Designing a minibinder against a bacterial phosphoesterase

A loop tryptophan is the landmark of this site on the target, a bacterial phosphoesterase. In the starting design, an 88-residue minibinder, the first and third helices gathered around its ring.

Target sequence: MKIAVISDTHMGTPSEWLDQVYTTWLAPADILVHCGDITSPATWSYFMQHDNFFCVRGNCDWDPQLVDQLSPMISTQIGDLTLGVTHGWGPRSHVAYTVAEAFGPGYDLVCYGHTHRRDWSRLGGVQLVNPGSLGESHSLAIVTVAEDGDMDCEFIDAG

Starting binder: QQQGNDLDRINSDAVAESLKSLMDEVEEMIEKHKGEEKAKKARKKYDKMKKRFDKELPEGKKKPPREMFAFQQKYYRELAKIANIMLQ

Here is the predicted structure of the unmutated complex.
Amino acid sequence: MKIAVISDTHMGTPSEWLDQVYTTWLAPADILVHCGDITSPATWSYFMQHDNFFCVRGNCDWDPQLVDQLSPMISTQIGDLTLGVTHGWGPRSHVAYTVAEAFGPGYDLVCYGHTHRRDWSRLGGVQLVNPGSLGESHSLAIVTVAEDGDMDCEFIDAG
Amino acid sequence: QQQGNDLDRINSDAVAESLKSLMDEVEEMIEKHKGEEKAKKARKKYDKMKKRFDKELPEGKKKPPREMFAFQQKYYRELAKIANIMLQ
């Protein structure tokens, strides 16, 4: 299973560049996760074309449509995978710790954003992924989950 | 889009702290513009909201996870109105 993880797009409208990113790395993934700060309803609507899209609300998501439609946190089961998603909050140096504590060791993978900084680490018995900022750094992550539950992460520089 | 969301597993104290962190961010935005008309308007709305928030979730009190998420959504909507005053 492949999970594409993106965050912090900070885009007003979808672009030709975003369409190229989507087609190349996001559309082929089994699951698409957006960790917040999508910022515009147009960009949110664009990603809704993915059959398995998960999106949380970040601290910059103030548009009324986003406030009404997005949860600040997701907790879901995908096959045998227990998945958590949140944007993250607080000082950048502590976000990974606060996110890991919020979900706990019952989660196989927790996806987060906010820091604009890539992370693939285990804290408090939780595997964390932060893809970095799609908008600022053109960064995304592809997490591959094997049938035995083993996980690998590849960070992509989307050009 | 997948539809299941099992919020009962998430630490409700963390949900409360994420909301308080967001409230602090909006207040900082207001303070950076102290003296401006939009900031005066936003400050009045923020203070009224904060007074109500403190009555509904007093320091040291807890809500079950689902109640805490519903509580968070209520106040997020009010925060959004205040934040949008500041972003004009």
């Amino acid at each position: 299973m492949k999970i594409a993880v993106i965050s912090d797009t900070h885009m007003g409208t979808p672009s030709e560049w975003l369409d190229q990113v989507y087609t190349t790395w996001l559309a082929p993934a089994d699951i698409l996760v957006h960790c917040g700060d999508i910022t515009s309803p147009a960009t949110w609507s664009y990603f809704m074309q993915h059959d398995n899209f998960f999106c949380v609300r970040g601290n910059c998501d103030w548009d009324p449509q986003l406030v009404d439609q997005l949860s600040p946190m997701i907790s879901t089961q995908i096959g045998d995978l227990t998945l958590g998603v949140t944007h993250g909050w607080g000082p950048r140096s502590h976000v990974a710790y606060t996110v890991a504590e919020a979900f706990g060791p019952g989660y196989d993978l927790v996806c987060y954003g906010h820091t604009h900084r890539r992370d693939w680490s285990r804290l408090g018995g939780v595997q964390l992924v932060n893809p970095g900022s799609l908008g600022e750094s053109h960064s995304l992550a592809i997490v591959t989950v094997a049938e035995d539950g083993d996980m690998d992460c590849e960070f992509i520089d989307a050009g | 889009q997948q539809q299941g969301n099992d919020l009962d597993r998430i630490n409700s104290d963390a949900v409360a702290e994420s909301l308080k962190s967001l409230m602090d961010e909006v207040e900082e935005m207001i303070e950076k513009h102290k003296g401006e008309e939009k900031a005066k308007k936003a400050r009045k709305k923020y203070d009224k909201m904060k007074k109500r928030f403190d009555k509904e979730l007093p320091e040291g009190k807890k809500k079950p996870p689902r109640e805490m998420f519903a509580f968070q959504q209520k106040y997020y909507r009010e925060l959004a109105k205040i934040a949008n005053i500041m972003l004009q």

That tryptophan is target W62. The binder's first helix also lay against target W89, while its N-terminal loop followed the target strand from M73 to T76. Every structure and binding outcome here was computed, and nothing was measured.

1. The binding outlook for L22N was likely positive. In helix 1, leucine had rested against target N59 and W62, whereas asparagine only grazed N59. A polar side chain may suit that partly polar loop, though the reduced contact does not itself explain the gain. L22N was carried forward.

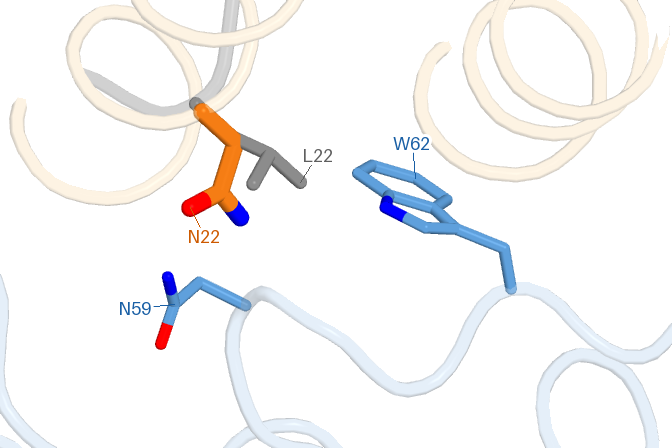
L22N with target N59 and W62, showing the old side chain in gray, the new one in orange and target residues in blue. These views use one predicted model apiece and draw its polar contacts as dashes; some don't hold up in repeat predictions, and the text doesn't count them.

2. The A14L+Y76W substitutions severely compromised predicted affinity and were dropped. In helix 1, leucine kept alanine's contacts with target W89 and A102 and reached E101. In helix 3, tryptophan still lay against target R57, W62 and V67 but lost tyrosine's hydrogen bond to the G58 backbone. Binder I10 also left target S75. Added bulk at either position could have been responsible.

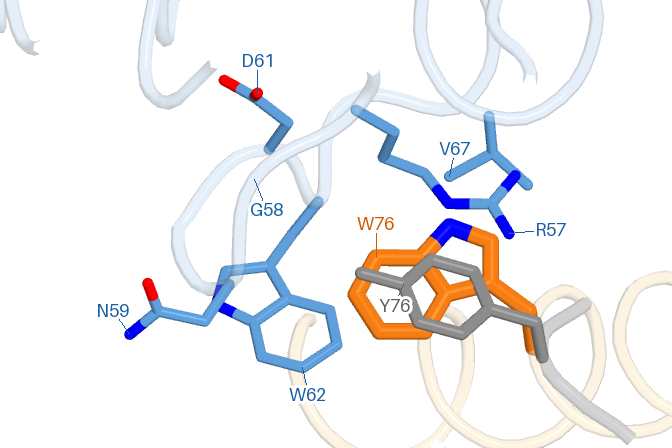
Y76W among target R57, G58, N59, D61, W62 and V67.

3. Against the target, the E37K variant was predicted to perform on par with the best design so far. Neither side chain made lasting target contact from this helix 2 position, which probably explains why reversing the charge mattered little. It was not kept.

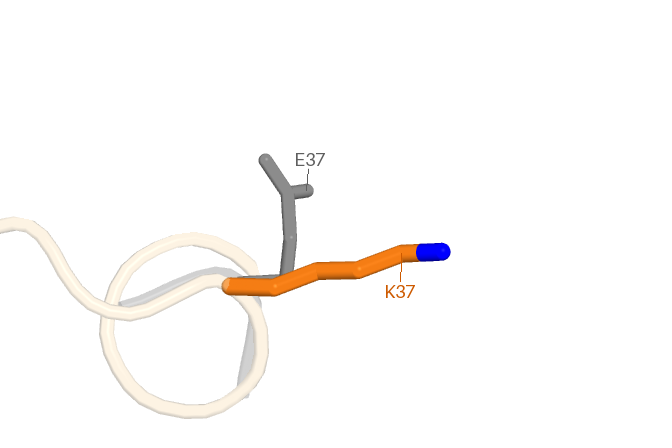
E37K, with no target residue near enough to draw.

4. The short version for Q2K+N84Q was likely no change. Loop position 2 had no stable target contact before or after. In helix 3, the longer glutamine preserved asparagine's hydrogen bond to the backbone of target W62, so either amide seemed to serve. Neither substitution was retained.

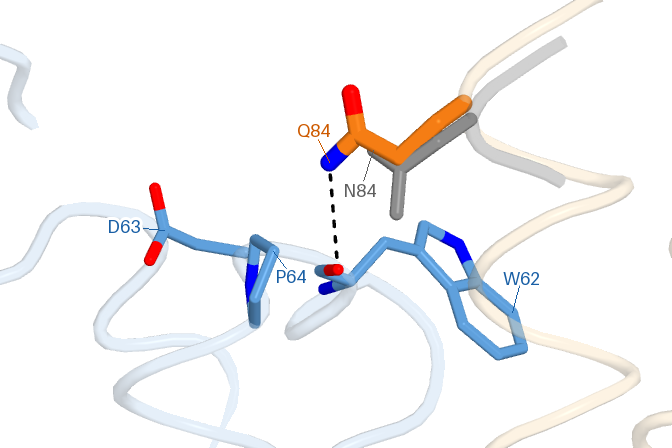
N84Q beside target W62, D63 and P64.

5. Here A14G lowered predicted binding. Alanine's methyl group had nestled against target W89 and A102, while glycine only brushed those residues and M73. Removing the methyl probably loosened the fit, and glycine's flexibility may also have destabilized helix 1. Alanine stayed.

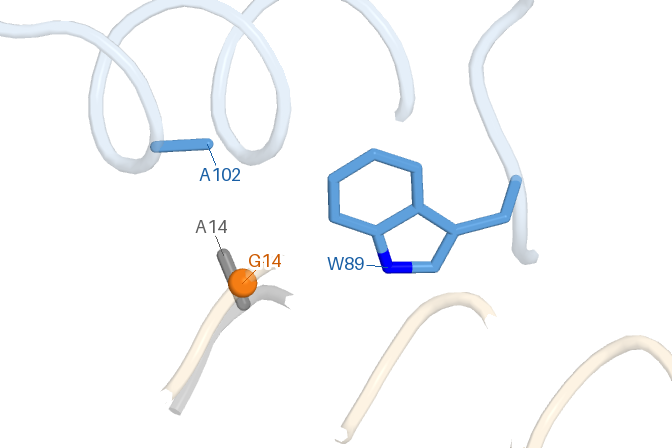
A14G facing target W89 and A102.

6. Q1M+D6N yielded a binder expected to grip the target about as firmly as the best design so far. The first residue gave up a faint contact with target F54. Loop position 6 kept its hydrogen bonds to target S75, which used the binder's backbone and so presumably depended little on the side chain. The pair was set aside.

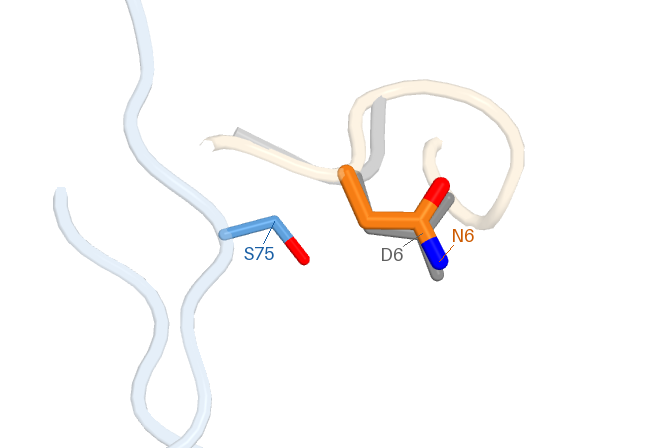
D6N next to target S75.

7. For A14I, the predicted binding outlook was strongly negative. Isoleucine touched target E101 as well as W89 and A102. Elsewhere, binder R9 lost its hydrogen bond to the target G106 backbone, and binder R77 met target V67. Together with the glycine and leucine variants, this suggests a space that fits a methyl group and little more. A14I was rejected.

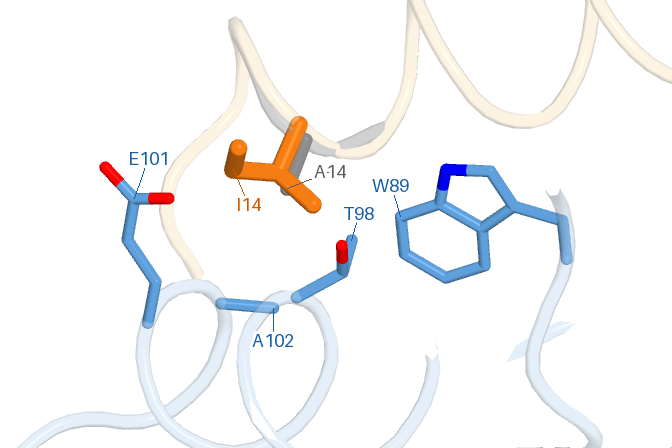
A14I among target W89, T98, E101 and A102.

8. The M49L+K63L substitutions boosted predicted affinity. Neither position 49 in helix 2 nor position 63 in a loop had a persistent target contact before or after, and binder A80 lost contact with target V67. The contacts do not explain the gain. An effect on the binder's own fold is possible, but neither substitution can be credited alone. Both joined L22N in the best design so far.

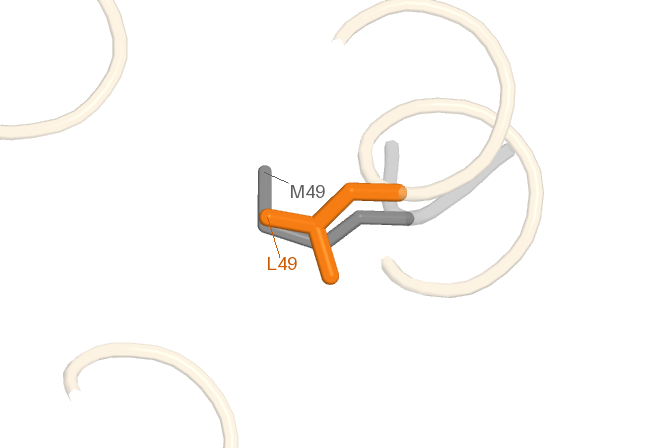
M49L, with no target residue close enough to show.

9. The R9Y+E17I variant performed far worse in the prediction than the best design so far. In the loop, arginine had hydrogen-bonded to the target G106 backbone and leaned on Y107; tyrosine made only a hydrogen bond from its own backbone to Y107. In helix 1, isoleucine made fuller contact with target W89 than glutamate had. Despite some new packing elsewhere, binder Q73 lost its hydrogen bond to target R57, and binder Y76 lost those to the target G58 and D61 backbones. These polar losses may account for the drop, though neither substitution can be singled out. Both were discarded.

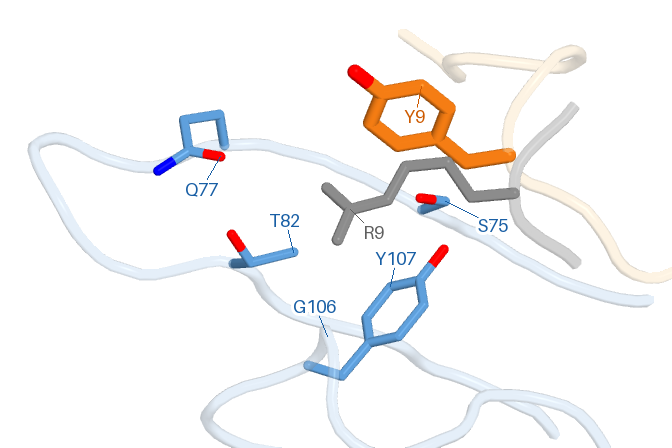
R9Y near target S75, Q77, T82, G106 and Y107.

10. In short, S18I likely meant better binding. Serine in helix 1 had touched only target W89, while isoleucine also reached P72 and M73. A hydrophobic side chain plausibly suits this nonpolar patch better than a hydroxyl does. Nearby, binder I10 gained contact with target I74 and binder A14 with target M73, although binder R9 let go of target G106 and Y107. S18I was carried forward.

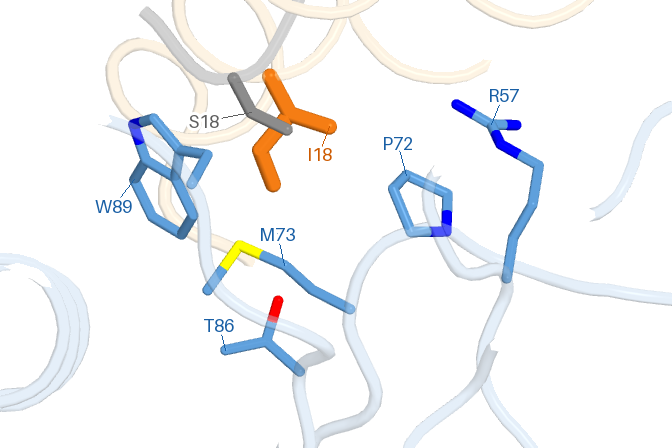
S18I among target R57, P72, M73, T86 and W89.

11. Here E17K+L87V kept modelled binding steady. Glutamate in helix 1 had by now formed a hydrogen bond to target W89, which lysine only skimmed. In helix 3, valine sat more closely against target W62 than leucine had. Binder M29 also met that ring as binder V26, Y76 and L79 left it, so gains and losses may have balanced. The pair was not adopted.

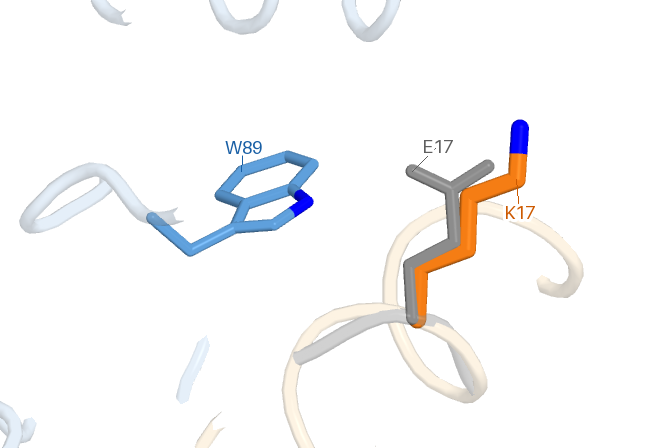
E17K beside target W89.

12. Q72S gave a binder predicted to hold the target about as firmly as the best design so far. Glutamine in helix 3 had hydrogen-bonded to target R57 and rested on P72, whereas the shorter serine scarcely reached R57. Those contacts appeared dispensable, but glutamine remained.

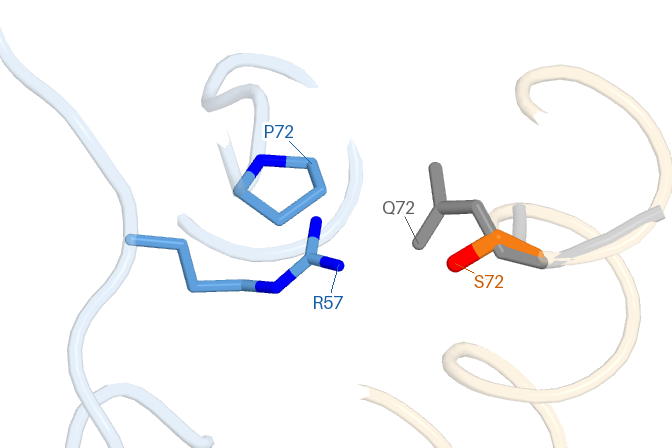
Q72S with target R57 and P72.

13. The binding outlook for I10A was likely negative. From the binder's loop, isoleucine had covered target M73, I74 and S75, while alanine managed only a glancing contact with A102. The larger hydrophobic side chain probably helped fasten the loop to the target strand. Isoleucine was retained.

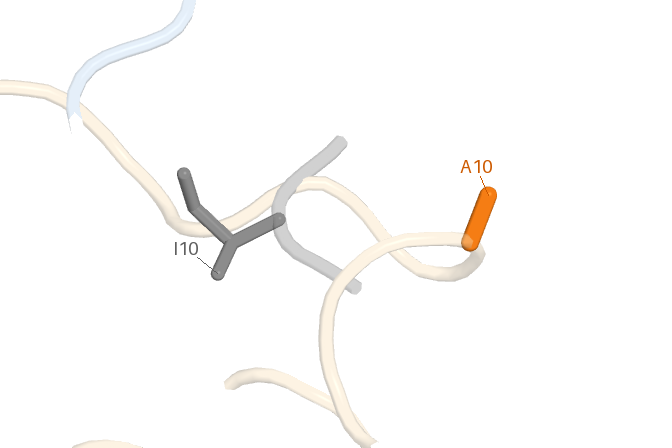
I10A, with the old binder laid onto the new pose and no target residue near enough to draw.

14. The F69W substitution spared predicted affinity. Phenylalanine in helix 3 had lain against target S71, and tryptophan only brushed S71 and P72. The larger ring apparently found no additional surface worth covering, and it was not kept.

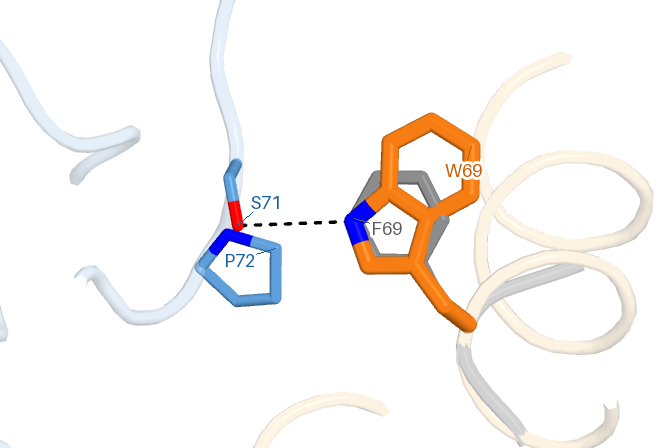
F69W beside target S71 and P72.

15. Against the target, the N11M variant was predicted to perform far worse than the best design so far. Asparagine in the loop had hydrogen-bonded to the backbone of target A102. Methionine instead settled against target M73, I74 and S75, and the binder's pose shifted. Binder G4 lost its hydrogen bond to target T76, and binder N5 lost its hold on target M73 and I74. The hydrophobic side chain seemingly removed a polar anchor and displaced the loop. It was rejected.

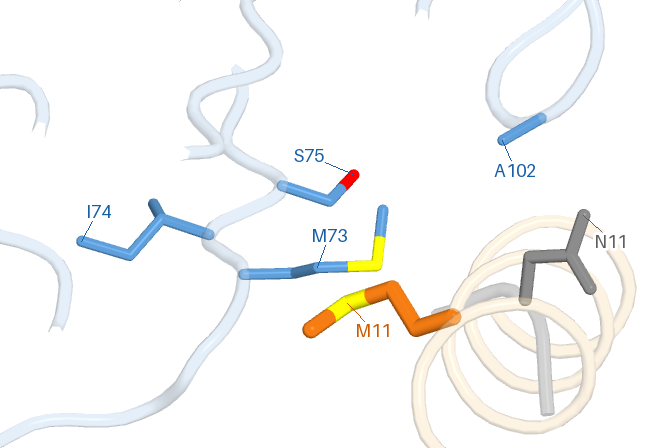
N11M with target M73, I74, S75 and A102.

16. The short version for I18V was likely no change. Valine in helix 1 stayed against target W89 but no longer reached P72 or M73. Since serine had also touched W89, the advantage at this position may come more from hydrophobic character than from reach. Isoleucine stayed in place.

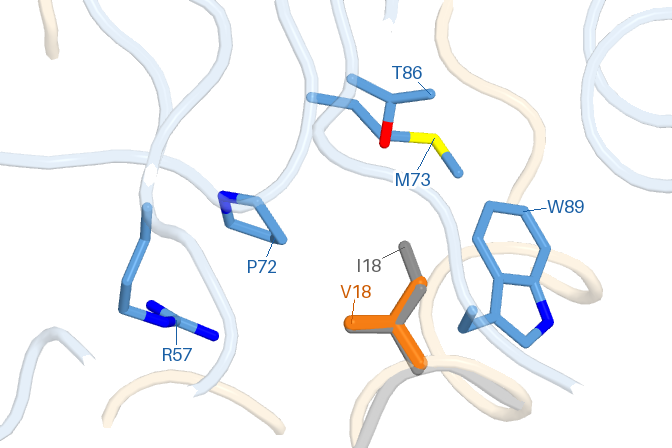
I18V among target R57, P72, M73, T86 and W89.

17. Here Y76N left computed binding about level. Tyrosine in helix 3 had pressed against target R57, W62 and V67 and hydrogen-bonded to the D61 backbone; asparagine only grazed the first three. A new hydrogen bond from binder Q73 to the target D68 backbone may have compensated, but the contacts do not fully explain this tolerance. Tyrosine was kept.

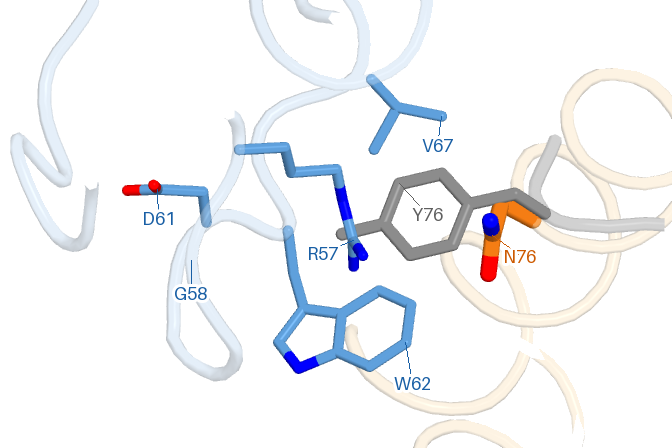
Y76N among target R57, G58, D61, W62 and V67.

18. Q1N+R77H yielded a binder expected to grip about as firmly as the best design so far. The first residue, previously free of stable contact, lightly touched target Q69. In helix 3, histidine kept arginine's contact with target V67 but lost the salt bridge to D68, suggesting that this charge pair contributed little. Neither substitution was carried forward.

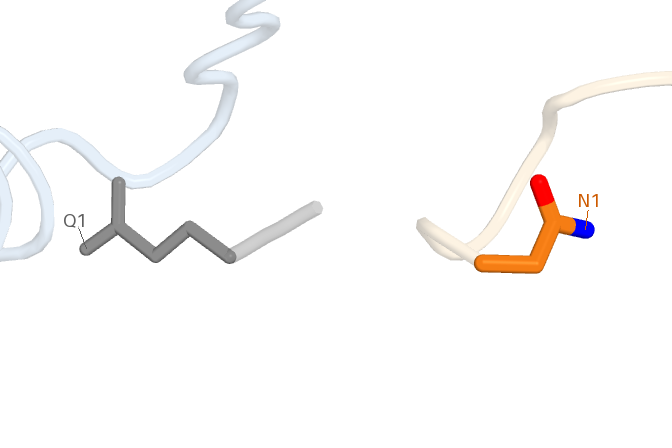
Q1N, with the old binder laid onto the new pose and no target residue close enough to show.

The best design overall carried L22N+M49L+K63L+S18I. It was predicted to bind far better than the start, with a confidently modelled interface.

Final binder: QQQGNDLDRINSDAVAEILKSNMDEVEEMIEKHKGEEKAKKARKKYDKLKKRFDKELPEGKKLPPREMFAFQQKYYRELAKIANIMLQ

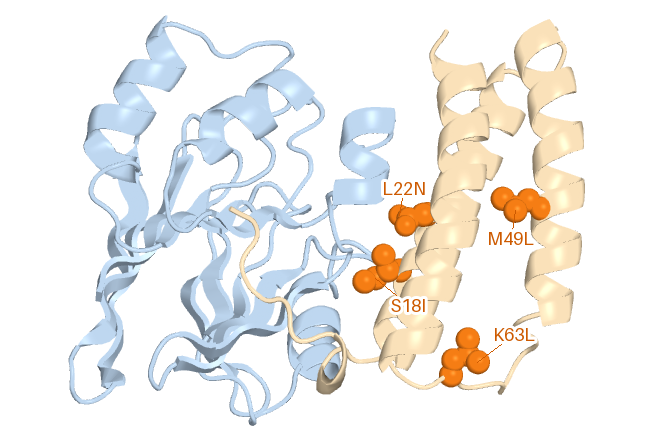
The whole final complex, with the target in pale blue, the binder in pale orange and side chains that differ from the start as orange spheres.

The predictions favor a binder whose N-terminal loop lies along the target strand, held by hydrogen bonds from binder G4, N5 and D6. They also favor a sizeable hydrophobic side chain at binder position 10 and an asparagine at 11 that can bond to the target A102 backbone. Facing target W89, helix 1 did best with alanine at 14 and isoleucine or valine at 18. Asparagine was preferred to leucine at 22, and leucines at 49 and 63 helped as a pair, away from the interface.

Helix 3 covers target W62 and its neighbors through binder Y76, L79, A80, A83 and N84. It appeared more forgiving, with substitutions tolerated at 69, 72, 76, 77, 84 and 87. The predictions argue against glycine or bulky side chains at binder position 14, trimming position 10 to alanine, placing methionine at 11, and the combinations A14L+Y76W and R9Y+E17I.